User: Two sequences to start. The target is an anti-sigma-factor antagonist from Methanoregula, possibly one domain of it: MEISQTVSQGIIIVTPAGWLDTASSEEFLKYCTALPKAPVILDLSGLSYVSSIGLRALLQFGKEQRQRGADVVIAGSKGFVHSVLRMSGFDQLFLMYSSAADAIQAIAGPATKVPDA
The binder is a 92-residue minibinder, the first running best: MSFIEQLKKYSKEFDKLVKEIEKLDKEHPSEDVKDIKDQLKEARKMLKKAIKEAEKNGEKDKKALKKLVKKFKEASQFFKKLIKKLKKKAKQ

Here is the predicted structure of the unmutated complex.
């Protein structure tokens, strides 16, 4: 699994690519656990597939980030990944944006849309 | 059963799942059905390509082939669950 990172306005944008499944979920969580304490956008635009184990990895990272007092939001999911996230109720658990750019705008402005721990 | 034979078993399972989702798409079209159908077809294509490569190389890297078998076994099980969920929604 390829994971890229950029930083914009103090926000870390993490972009995993390919499949998020049993094999890649450990790598993904290890990568994300090493991130500094900062708001994170999970840009899922590069994911083509997510499994049940992959969904749990996303939830685990979100929980860990909130316990650290940091925010995490989802952006850019499309096609299969978006449908699976919606069918799994992720829109009730994370703020979700159409793009990383939209998520940056929301976080850099008023914090009223970011869920509290 | 060899790892290549196991991959071929899952390829046949994917063929059955594609037929199942195509029927659902005809009878109860939705954006979710279309999205899951498209990725299921892509996963089947990836699996067939992986089988072709494995046959070309033989079983030289058994650890890599074992990982591929686990990958597509997991994917087959997840697509089955997704199709079951879509069928349940279509009955409502």
């Amino acid at each position: 699994m390829e994971i890229s990172q950029t930083v914009s306005q103090g926000i870390i944008i993490v972009t995993p690519a390919g499949w998020l499944d049993t094999a890649s979920s450990e790598e993904f969580l290890k990568y994300c656990t090493a991130l500094p304490k900062a708001p994170v956008i999970l840009d899922l635009s590069g994911l083509s597939y997510v499994s049940s184990i992959g969904l749990r990895a996303l939830l685990q990272f979100g929980k860990e980030q909130r316990q650290r007092g940091a925010d995490v939001v989802i952006a850019g999911s499309k096609g299969f990944v978006h449908s699976v996230l919606r069918m799994s109720g992720f829109d009730q658990l994370f703020l979700m944006y159409s793009s990383a750019a939209d998520a940056i705008q929301a976080i850099a402005g008023p914090a009223t849309k970011v869920p509290d721990a | 059963m060899s790892f290549i034979e196991q991959l071929k078993k899952y390829s046949k399972e994917f063929d059955k799942l594609v037929k199942e989702i195509e029927k659902l798409d005809k009878e109860h079209p939705s954006e979710d059905v279309k999205d899951i159908k498209d990725q299921l077809k892509e996963a089947r294509k990836m699996l067939k390509k992986a089988i072709k490569e494995a046959e070309k190389n033989g079983e030289k890297d058994k650890k890599a082939l074992k990982k591929l078998v686990k990958k597509f076994k997991e994917a087959s099980q997840f697509f089955k669950k997704l199709i079951k969920k879509l069928k349940k929604k279509a009955k409502q």
Where do they meet?

Expert: Helices 2 and 3 of the binder lie against one patch of the target. Trp19, Asp21 and Thr22 sit at one end, Tyr49 to Ser52 in the middle, and Gly79, Phe80, Ser83, Val84, Arg86 and Met87 along the other side. Binder Asp32 pairs with target Arg86, binder Glu74 hydrogen-bonds around target Thr22, and binder Phe78 and Phe79 supply aromatic contacts. All of this, structures and effects on binding alike, is a prediction model's reasonable guesswork, not measurement.

User: Take p.Glu74Ser plus p.Leu82Lys, both on binder helix 3. How does that candidate fare?

Expert: It is predicted to be strongly damaging, so the running best stays. Glu74 hydrogen-bonds to target Thr22, including its backbone, and to Ser51, while Leu82 rests on target Phe80 and Val84. The model finds no reliable placement for the variant. Probably a shorter polar group and a charge on a greasy contact both hurt, but their shares can't be separated.

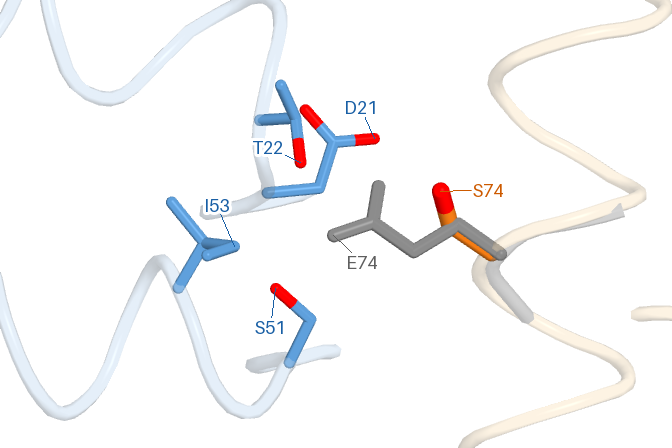
Binder p.Glu74Ser, old side chain gray and new one orange, laid onto the earlier pose beside target Asp21, Thr22, Ser51 and Ile53 in blue. The close-ups each come from a single predicted structure, whose polar contacts are dashed; the text follows the consensus of the predictions, so the two can differ.

User: Now p.Ile36Leu on helix 2 with p.Phe78Val on helix 3.

Expert: This pair is also predicted to be strongly damaging, and the running best is unchanged. Ile36 touches target Phe80 and Met87; Phe78 covers target Ser51, Ser52 and Val84. Neither new contact can be read with confidence. Valine is smaller than phenylalanine and not aromatic, which may leave the Phe78 site underfilled, though the leucine could contribute.

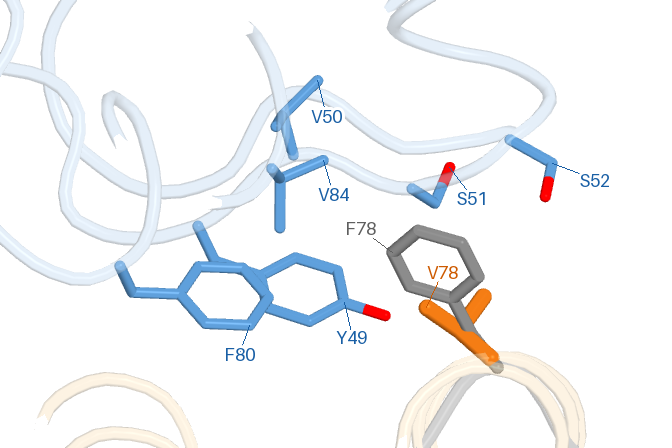
Binder p.Phe78Val laid onto the earlier pose, near target Tyr49, Val50, Ser51, Ser52, Phe80 and Val84.

User: What about larger aromatics on helix 3, p.Glu74Tyr plus p.Phe79Trp?

Expert: The prediction is again strongly damaging, and the candidate is dropped. Tyr74 gives up the negative charge that goes with Glu74's hydrogen bonds to target Thr22 and Ser51. Trp79 is bulkier than the Phe79 that sits on target Tyr49 and Phe80. Either change could be at fault, and the modelled pose is too uncertain to say which.

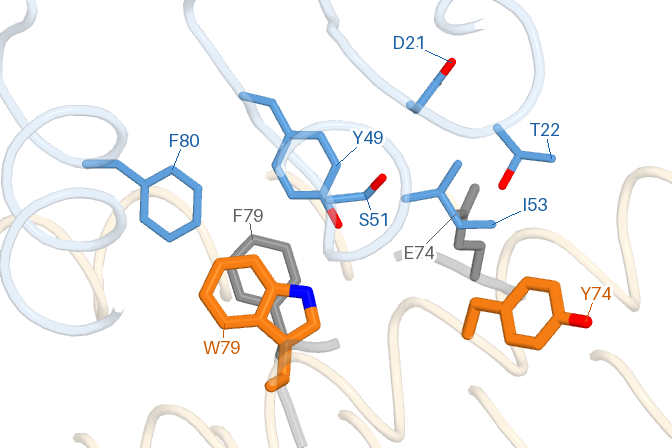
Binder p.Glu74Tyr and p.Phe79Trp near target Asp21, Thr22, Tyr49, Ser51, Ile53 and Phe80.

User: Next, p.Met1Pro at the loose N-terminus, together with p.Ile36Val on helix 2.

Expert: That candidate is predicted to be advantageous and becomes the running best, with both mutations carried forward. Residue 1 has no steady contact with the target before or after. Val36 keeps its contact with target Phe80 but loses the one with Met87, so the contacts don't explain the gain, and neither mutation can claim it alone.

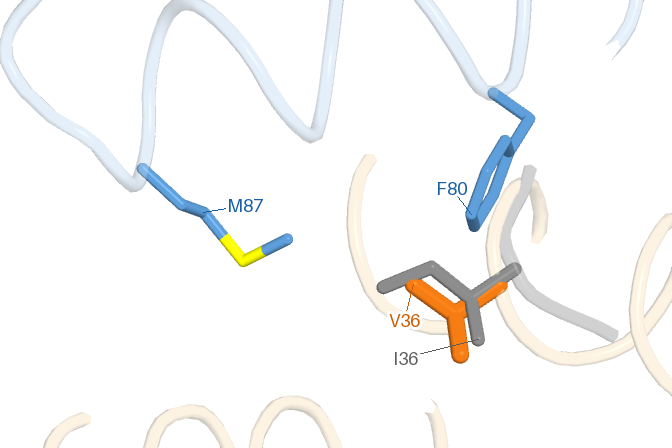
Binder p.Ile36Val beside target Phe80 and Met87.

User: On that background, p.Glu31Met on helix 2 plus p.Phe78Val on helix 3?

Expert: Strongly damaging, according to the prediction, so the running best holds. Glu31 makes only marginal contact with target Ser83. Phe78 now spans target Tyr49, Val50, Ser51, Ser52 and Val84, a broad contact that the smaller valine probably can't match. This is the second pairing with Val78 to be marked down heavily, but valine has not been judged there alone.

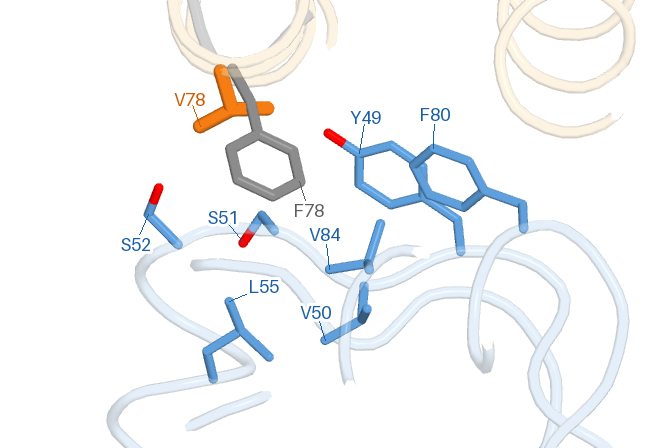
Binder p.Phe78Val laid onto the earlier pose, among target Tyr49, Val50, Ser51, Ser52, Leu55, Phe80 and Val84.

User: And p.Phe79Val with p.Lys85Thr, both on helix 3?

Expert: Expect a damaging effect, plain rather than extreme; the running best stays. Phe79 loses its contact with target Tyr49 and Phe80. Lys85, whose side chain hydrogen-bonds to the backbone of target Met87, also loses its hold. Both replacements are shorter, which likely explains the lost reach, but the blame is shared.

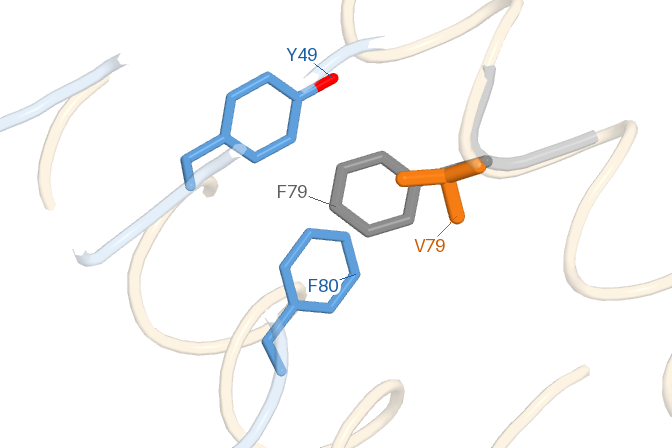
Binder p.Phe79Val near target Tyr49 and Phe80.

User: Consider a single mutation, p.Lys70Phe on helix 3.

Expert: It is predicted to be advantageous, and Phe70 joins the running best. Lys70 has no steady contact with the target, whereas Phe70 rests against target Thr22. As this is the only change, the gain belongs to it. A plausible reason is that a large nonpolar ring buries surface that the lysine left unused.

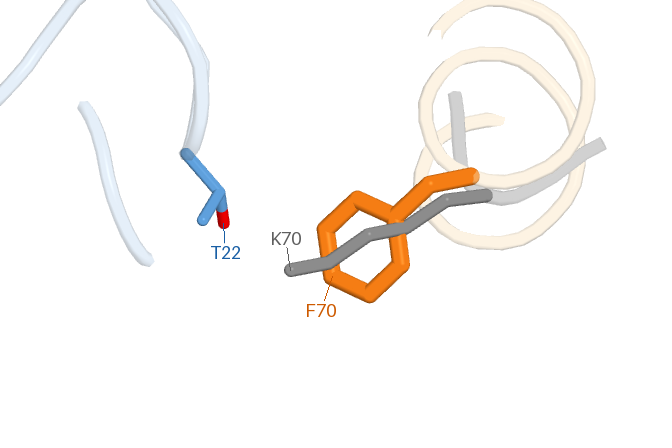
Binder p.Lys70Phe beside target Thr22.

User: Then p.Phe78Ile alone, on helix 3?

Expert: Even alone, this mutation is predicted to be strongly damaging, and the running best doesn't change. Phe78 meets target Tyr49, Val50, Ser51, Ser52 and Val84. Isoleucine is nonpolar too, so greasiness by itself seems not to be enough; the size and flat ring of phenylalanine probably matter. The variant's own contacts can't be read reliably.

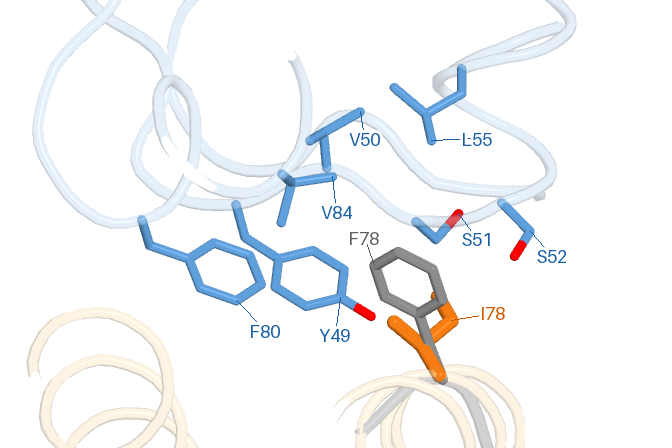
Binder p.Phe78Ile laid onto the earlier pose, near target Tyr49, Val50, Ser51, Ser52, Leu55, Phe80 and Val84.

User: Tyrosine keeps the ring. How about p.Phe78Tyr plus p.Lys85Asn?

Expert: The model calls it strongly damaging, and the candidate is set aside. Tyr78 adds a polar hydroxyl at a mostly nonpolar contact, which may be poorly tolerated. Asn85 is shorter than the lysine that hydrogen-bonds to the backbone of target Met87, so it may share the blame.

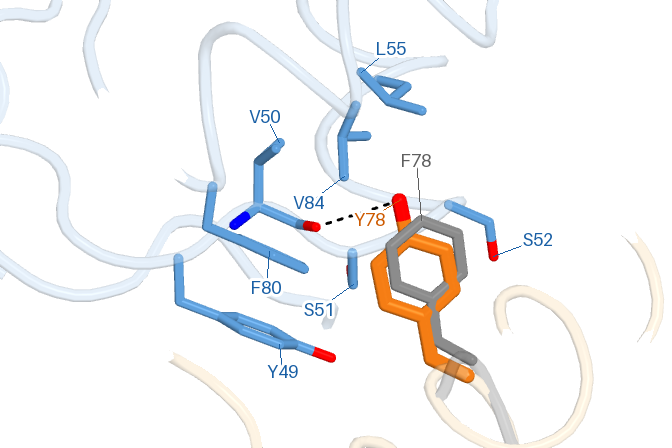
Binder p.Phe78Tyr among target Tyr49, Val50, Ser51, Ser52, Leu55, Phe80 and Val84.

User: Does the picture differ for p.Phe78Tyr with p.Lys81Arg, again on helix 3?

Expert: No, the combination is still predicted to be strongly damaging, and the running best remains. Lys81 only grazes target Ser52, and arginine preserves its positive charge. That makes Tyr78 the likelier culprit, with its added hydroxyl, although the pair doesn't prove it.

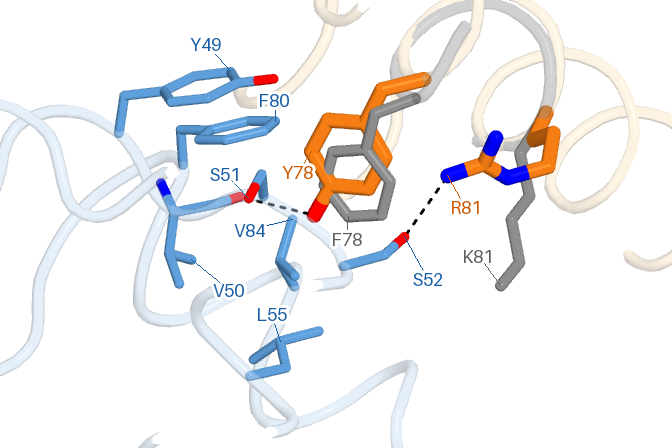
Binder p.Phe78Tyr and p.Lys81Arg near target Tyr49, Val50, Ser51, Ser52, Leu55, Phe80 and Val84.

User: Suppose residue 36 goes back, p.Val36Ile on helix 2, along with p.Phe72Trp on helix 3.

Expert: That candidate is predicted to be damaging, and Val36 and Phe72 stay. Yet the contacts grow: Ile36 regains target Met87 while keeping Phe80, and Trp72 settles on target Trp19, which Phe72 only skims. The contacts therefore don't account for the loss. More contact is not automatically better.

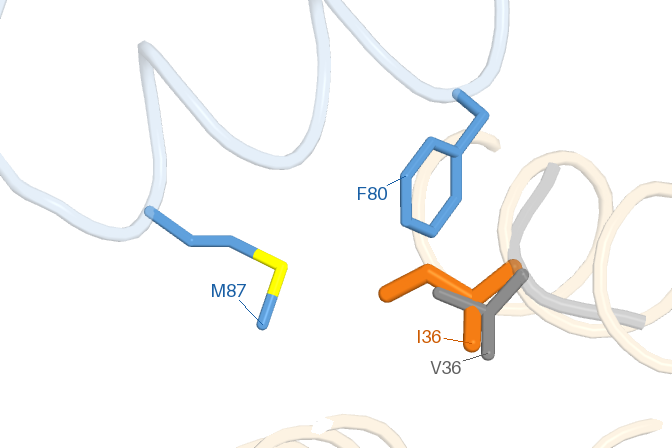
Binder p.Val36Ile beside target Phe80 and Met87.

User: Now two polar replacements on helix 3, p.Phe72Asn plus p.Phe78Glu.

Expert: Strongly damaging is the prediction, leaving the running best as it was. Phe72 contributes little contact, at target Trp19. Phe78 has far more to lose, and a charged glutamate is a poor match for its largely nonpolar surroundings. That is the likelier cause, though Asn72 isn't cleared.

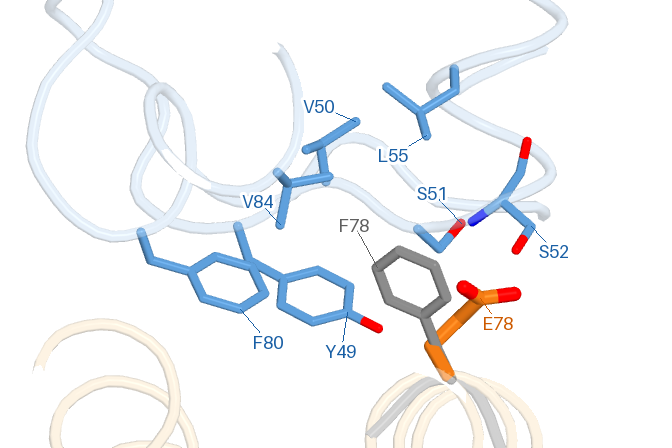
Binder p.Phe78Glu laid onto the earlier pose, near target Tyr49, Val50, Ser51, Ser52, Leu55, Phe80 and Val84.

User: What of p.Asp32Asn on helix 2 with p.Ala75Phe on helix 3?

Expert: This one is predicted to be strongly damaging and isn't kept. Asp32 forms a salt bridge with target Arg86, hydrogen-bonds to target Ser83 and touches Met87. Neutral asparagine can't maintain the salt bridge. Ala75 lies on target Trp19, where a much larger phenylalanine may not fit, so the cause remains open.

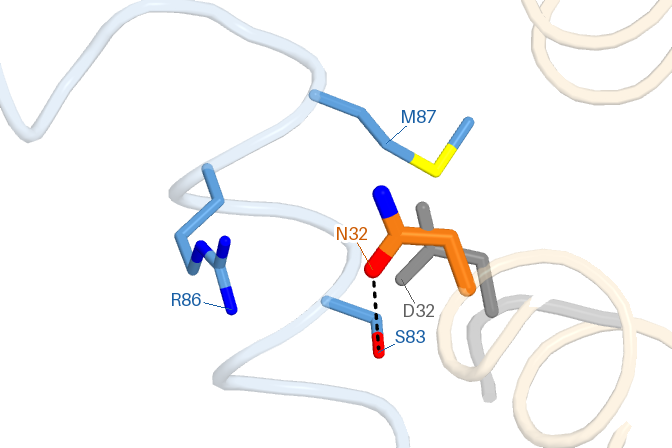
Binder p.Asp32Asn near target Ser83, Arg86 and Met87.

User: And p.Asp35Trp on helix 2 combined with p.Phe78Tyr on helix 3?

Expert: Here too the predicted effect is strongly damaging, with no change to the running best. Asp35 touches target Gly79 and Ser83 and hydrogen-bonds to Ser83. Tryptophan is far bulkier and lacks the acid's charge, so it probably suits that spot badly. Tyr78 is present as well, so the result can't be pinned on residue 35.

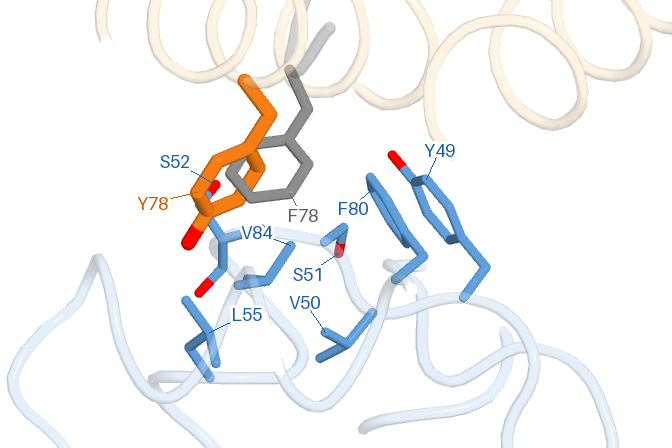
Binder p.Phe78Tyr among target Tyr49, Val50, Ser51, Ser52, Leu55, Phe80 and Val84.

User: Try p.Lys89Arg, near the end of helix 3.

Expert: It is predicted to be tolerated, with essentially no difference, so the running best keeps Lys89. The lysine has no steady contact with the target, and Arg89 merely grazes target Met87. The charge is unchanged, and so little new contact plausibly has little effect.

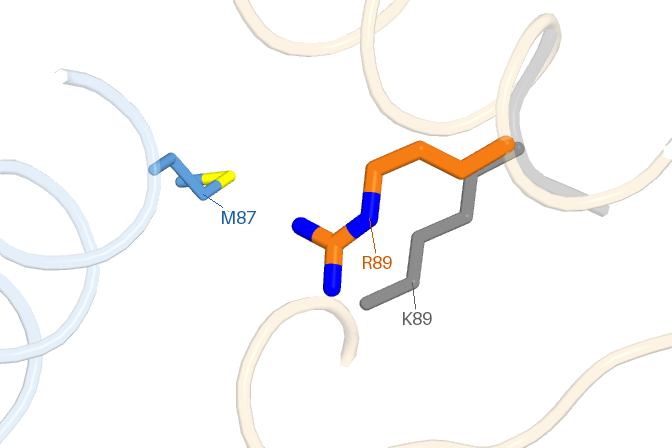
Binder p.Lys89Arg near target Met87.

User: What about two conservative swaps on helix 3, p.Glu74Asp plus p.Leu86Ile?

Expert: Despite their modesty, they are together predicted to be strongly damaging, and neither is adopted. Asp74 retains a hydrogen bond to target Thr22 but loses those to its backbone and to Ser51. Ile86 loses Leu86's contact with target Met87. Aspartate has glutamate's charge on a shorter side chain, so reach probably matters at 74. How much each swap costs is unknown.

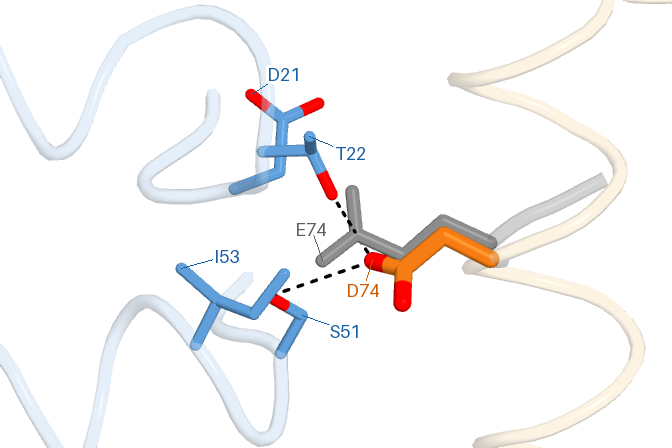
Binder p.Glu74Asp near target Asp21, Thr22, Ser51 and Ile53.

User: Glu74 also sits close to target Asp21, a like charge. Does p.Glu74Asn, with p.Phe79Trp, do any better?

Expert: It doesn't: the pair is predicted to be strongly damaging, and Glu74 and Phe79 remain. Asn74 removes the charge near target Asp21 but is also shorter, and may not sustain the hydrogen bonds to target Thr22 and Ser51. Trp79 again replaces the phenylalanine on target Tyr49 and Phe80, so the fault can't be assigned.

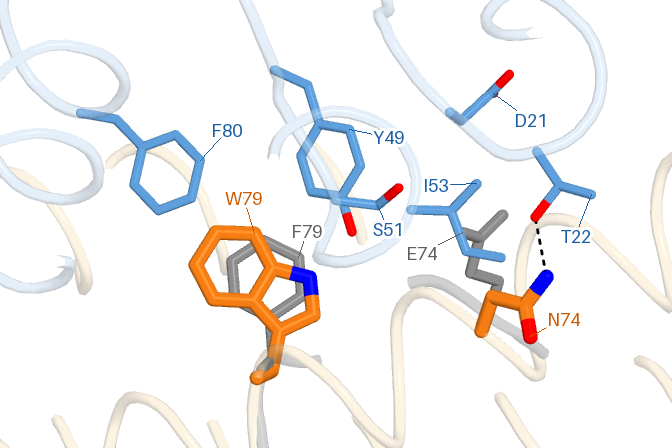
Binder p.Glu74Asn and p.Phe79Trp near target Asp21, Thr22, Tyr49, Ser51, Ile53 and Phe80.

User: Moving to helix 1, what does p.Lys12Ala do?

Expert: Nothing noticeable: it is predicted to be tolerated, and the running best stays as it is. Residue 12 has no steady contact with the target as lysine or as alanine, so a neutral result makes sense.

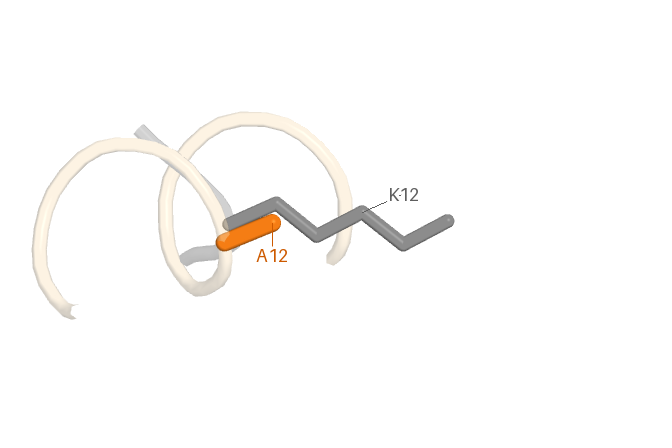
Binder p.Lys12Ala, with no target residue close enough to be drawn.

User: Back to helix 2, with p.Asp35Asn plus p.Gln39Gly.

Expert: The candidate is predicted to be advantageous, and both mutations enter the running best. Asn35 keeps its contact with target Gly79 and its hydrogen bond to Ser83, and its side chain adds one to the backbone of Gly79. Gly39 all but gives up Gln39's contact with target Phe80. The added hydrogen bond may help, but the gain belongs to the pair. Lys89 also ends up near target Arg86, a like charge that looks unhelpful.

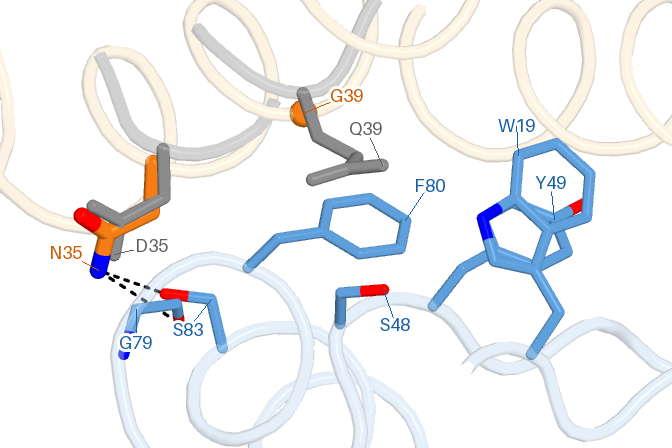
Binder p.Asp35Asn and p.Gln39Gly near target Trp19, Ser48, Tyr49, Gly79, Phe80 and Ser83.

User: Which design stands at the end, and what does this target want from a binder?

Expert: The overall best carries p.Met1Pro, p.Asp35Asn, p.Ile36Val, p.Gln39Gly and p.Lys70Phe, and is predicted to be far better than the start: PSFIEQLKKYSKEFDKLVKEIEKLDKEHPSEDVKNVKDGLKEARKMLKKAIKEAEKNGEKDKKALKKLVFKFKEASQFFKKLIKKLKKKAKQ

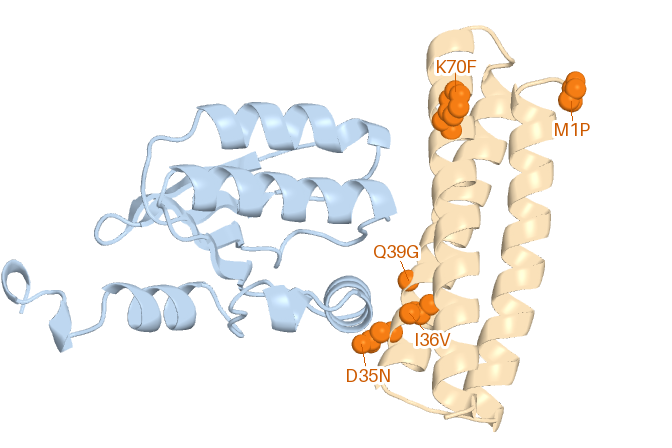
The whole final complex, target pale blue and binder pale orange, with the side chains that differ from the start as orange spheres.

The clearest lesson is at binder position 78, which faces target Tyr49, Ser51, Ser52 and Val84. The predictions favor phenylalanine there. Isoleucine fails alone, and valine, tyrosine and glutamate fail in every pairing tried, so avoid smaller, more polar or charged side chains. At 70, a large nonpolar ring against target Thr22 is favored over lysine.

At 74, the predictions favor glutamate, long and acidic enough to hydrogen-bond around target Thr22 and Ser51, even with target Asp21 nearby. Serine, tyrosine, aspartate and asparagine all fare badly, though always with a partner mutation. With the same caution, keep phenylalanine at 79 for target Tyr49 and Phe80, nonpolar leucine at 82 and 86, lysine at 85 for the backbone of target Met87, aspartate at 32 for target Arg86, and small alanine at 75 beside Trp19.

On helix 2, asparagine at 35 with glycine at 39 is favored as a pair, and valine at 36 appears in the best design, although its separate effect is unknown. Ala43, Met46 and Lys71 also meet target Trp19 but are never varied, so their importance is untested. Positions 12 and 89 seem to leave room for change. Above all, the predictions favor well-matched side chains over sheer amount of contact.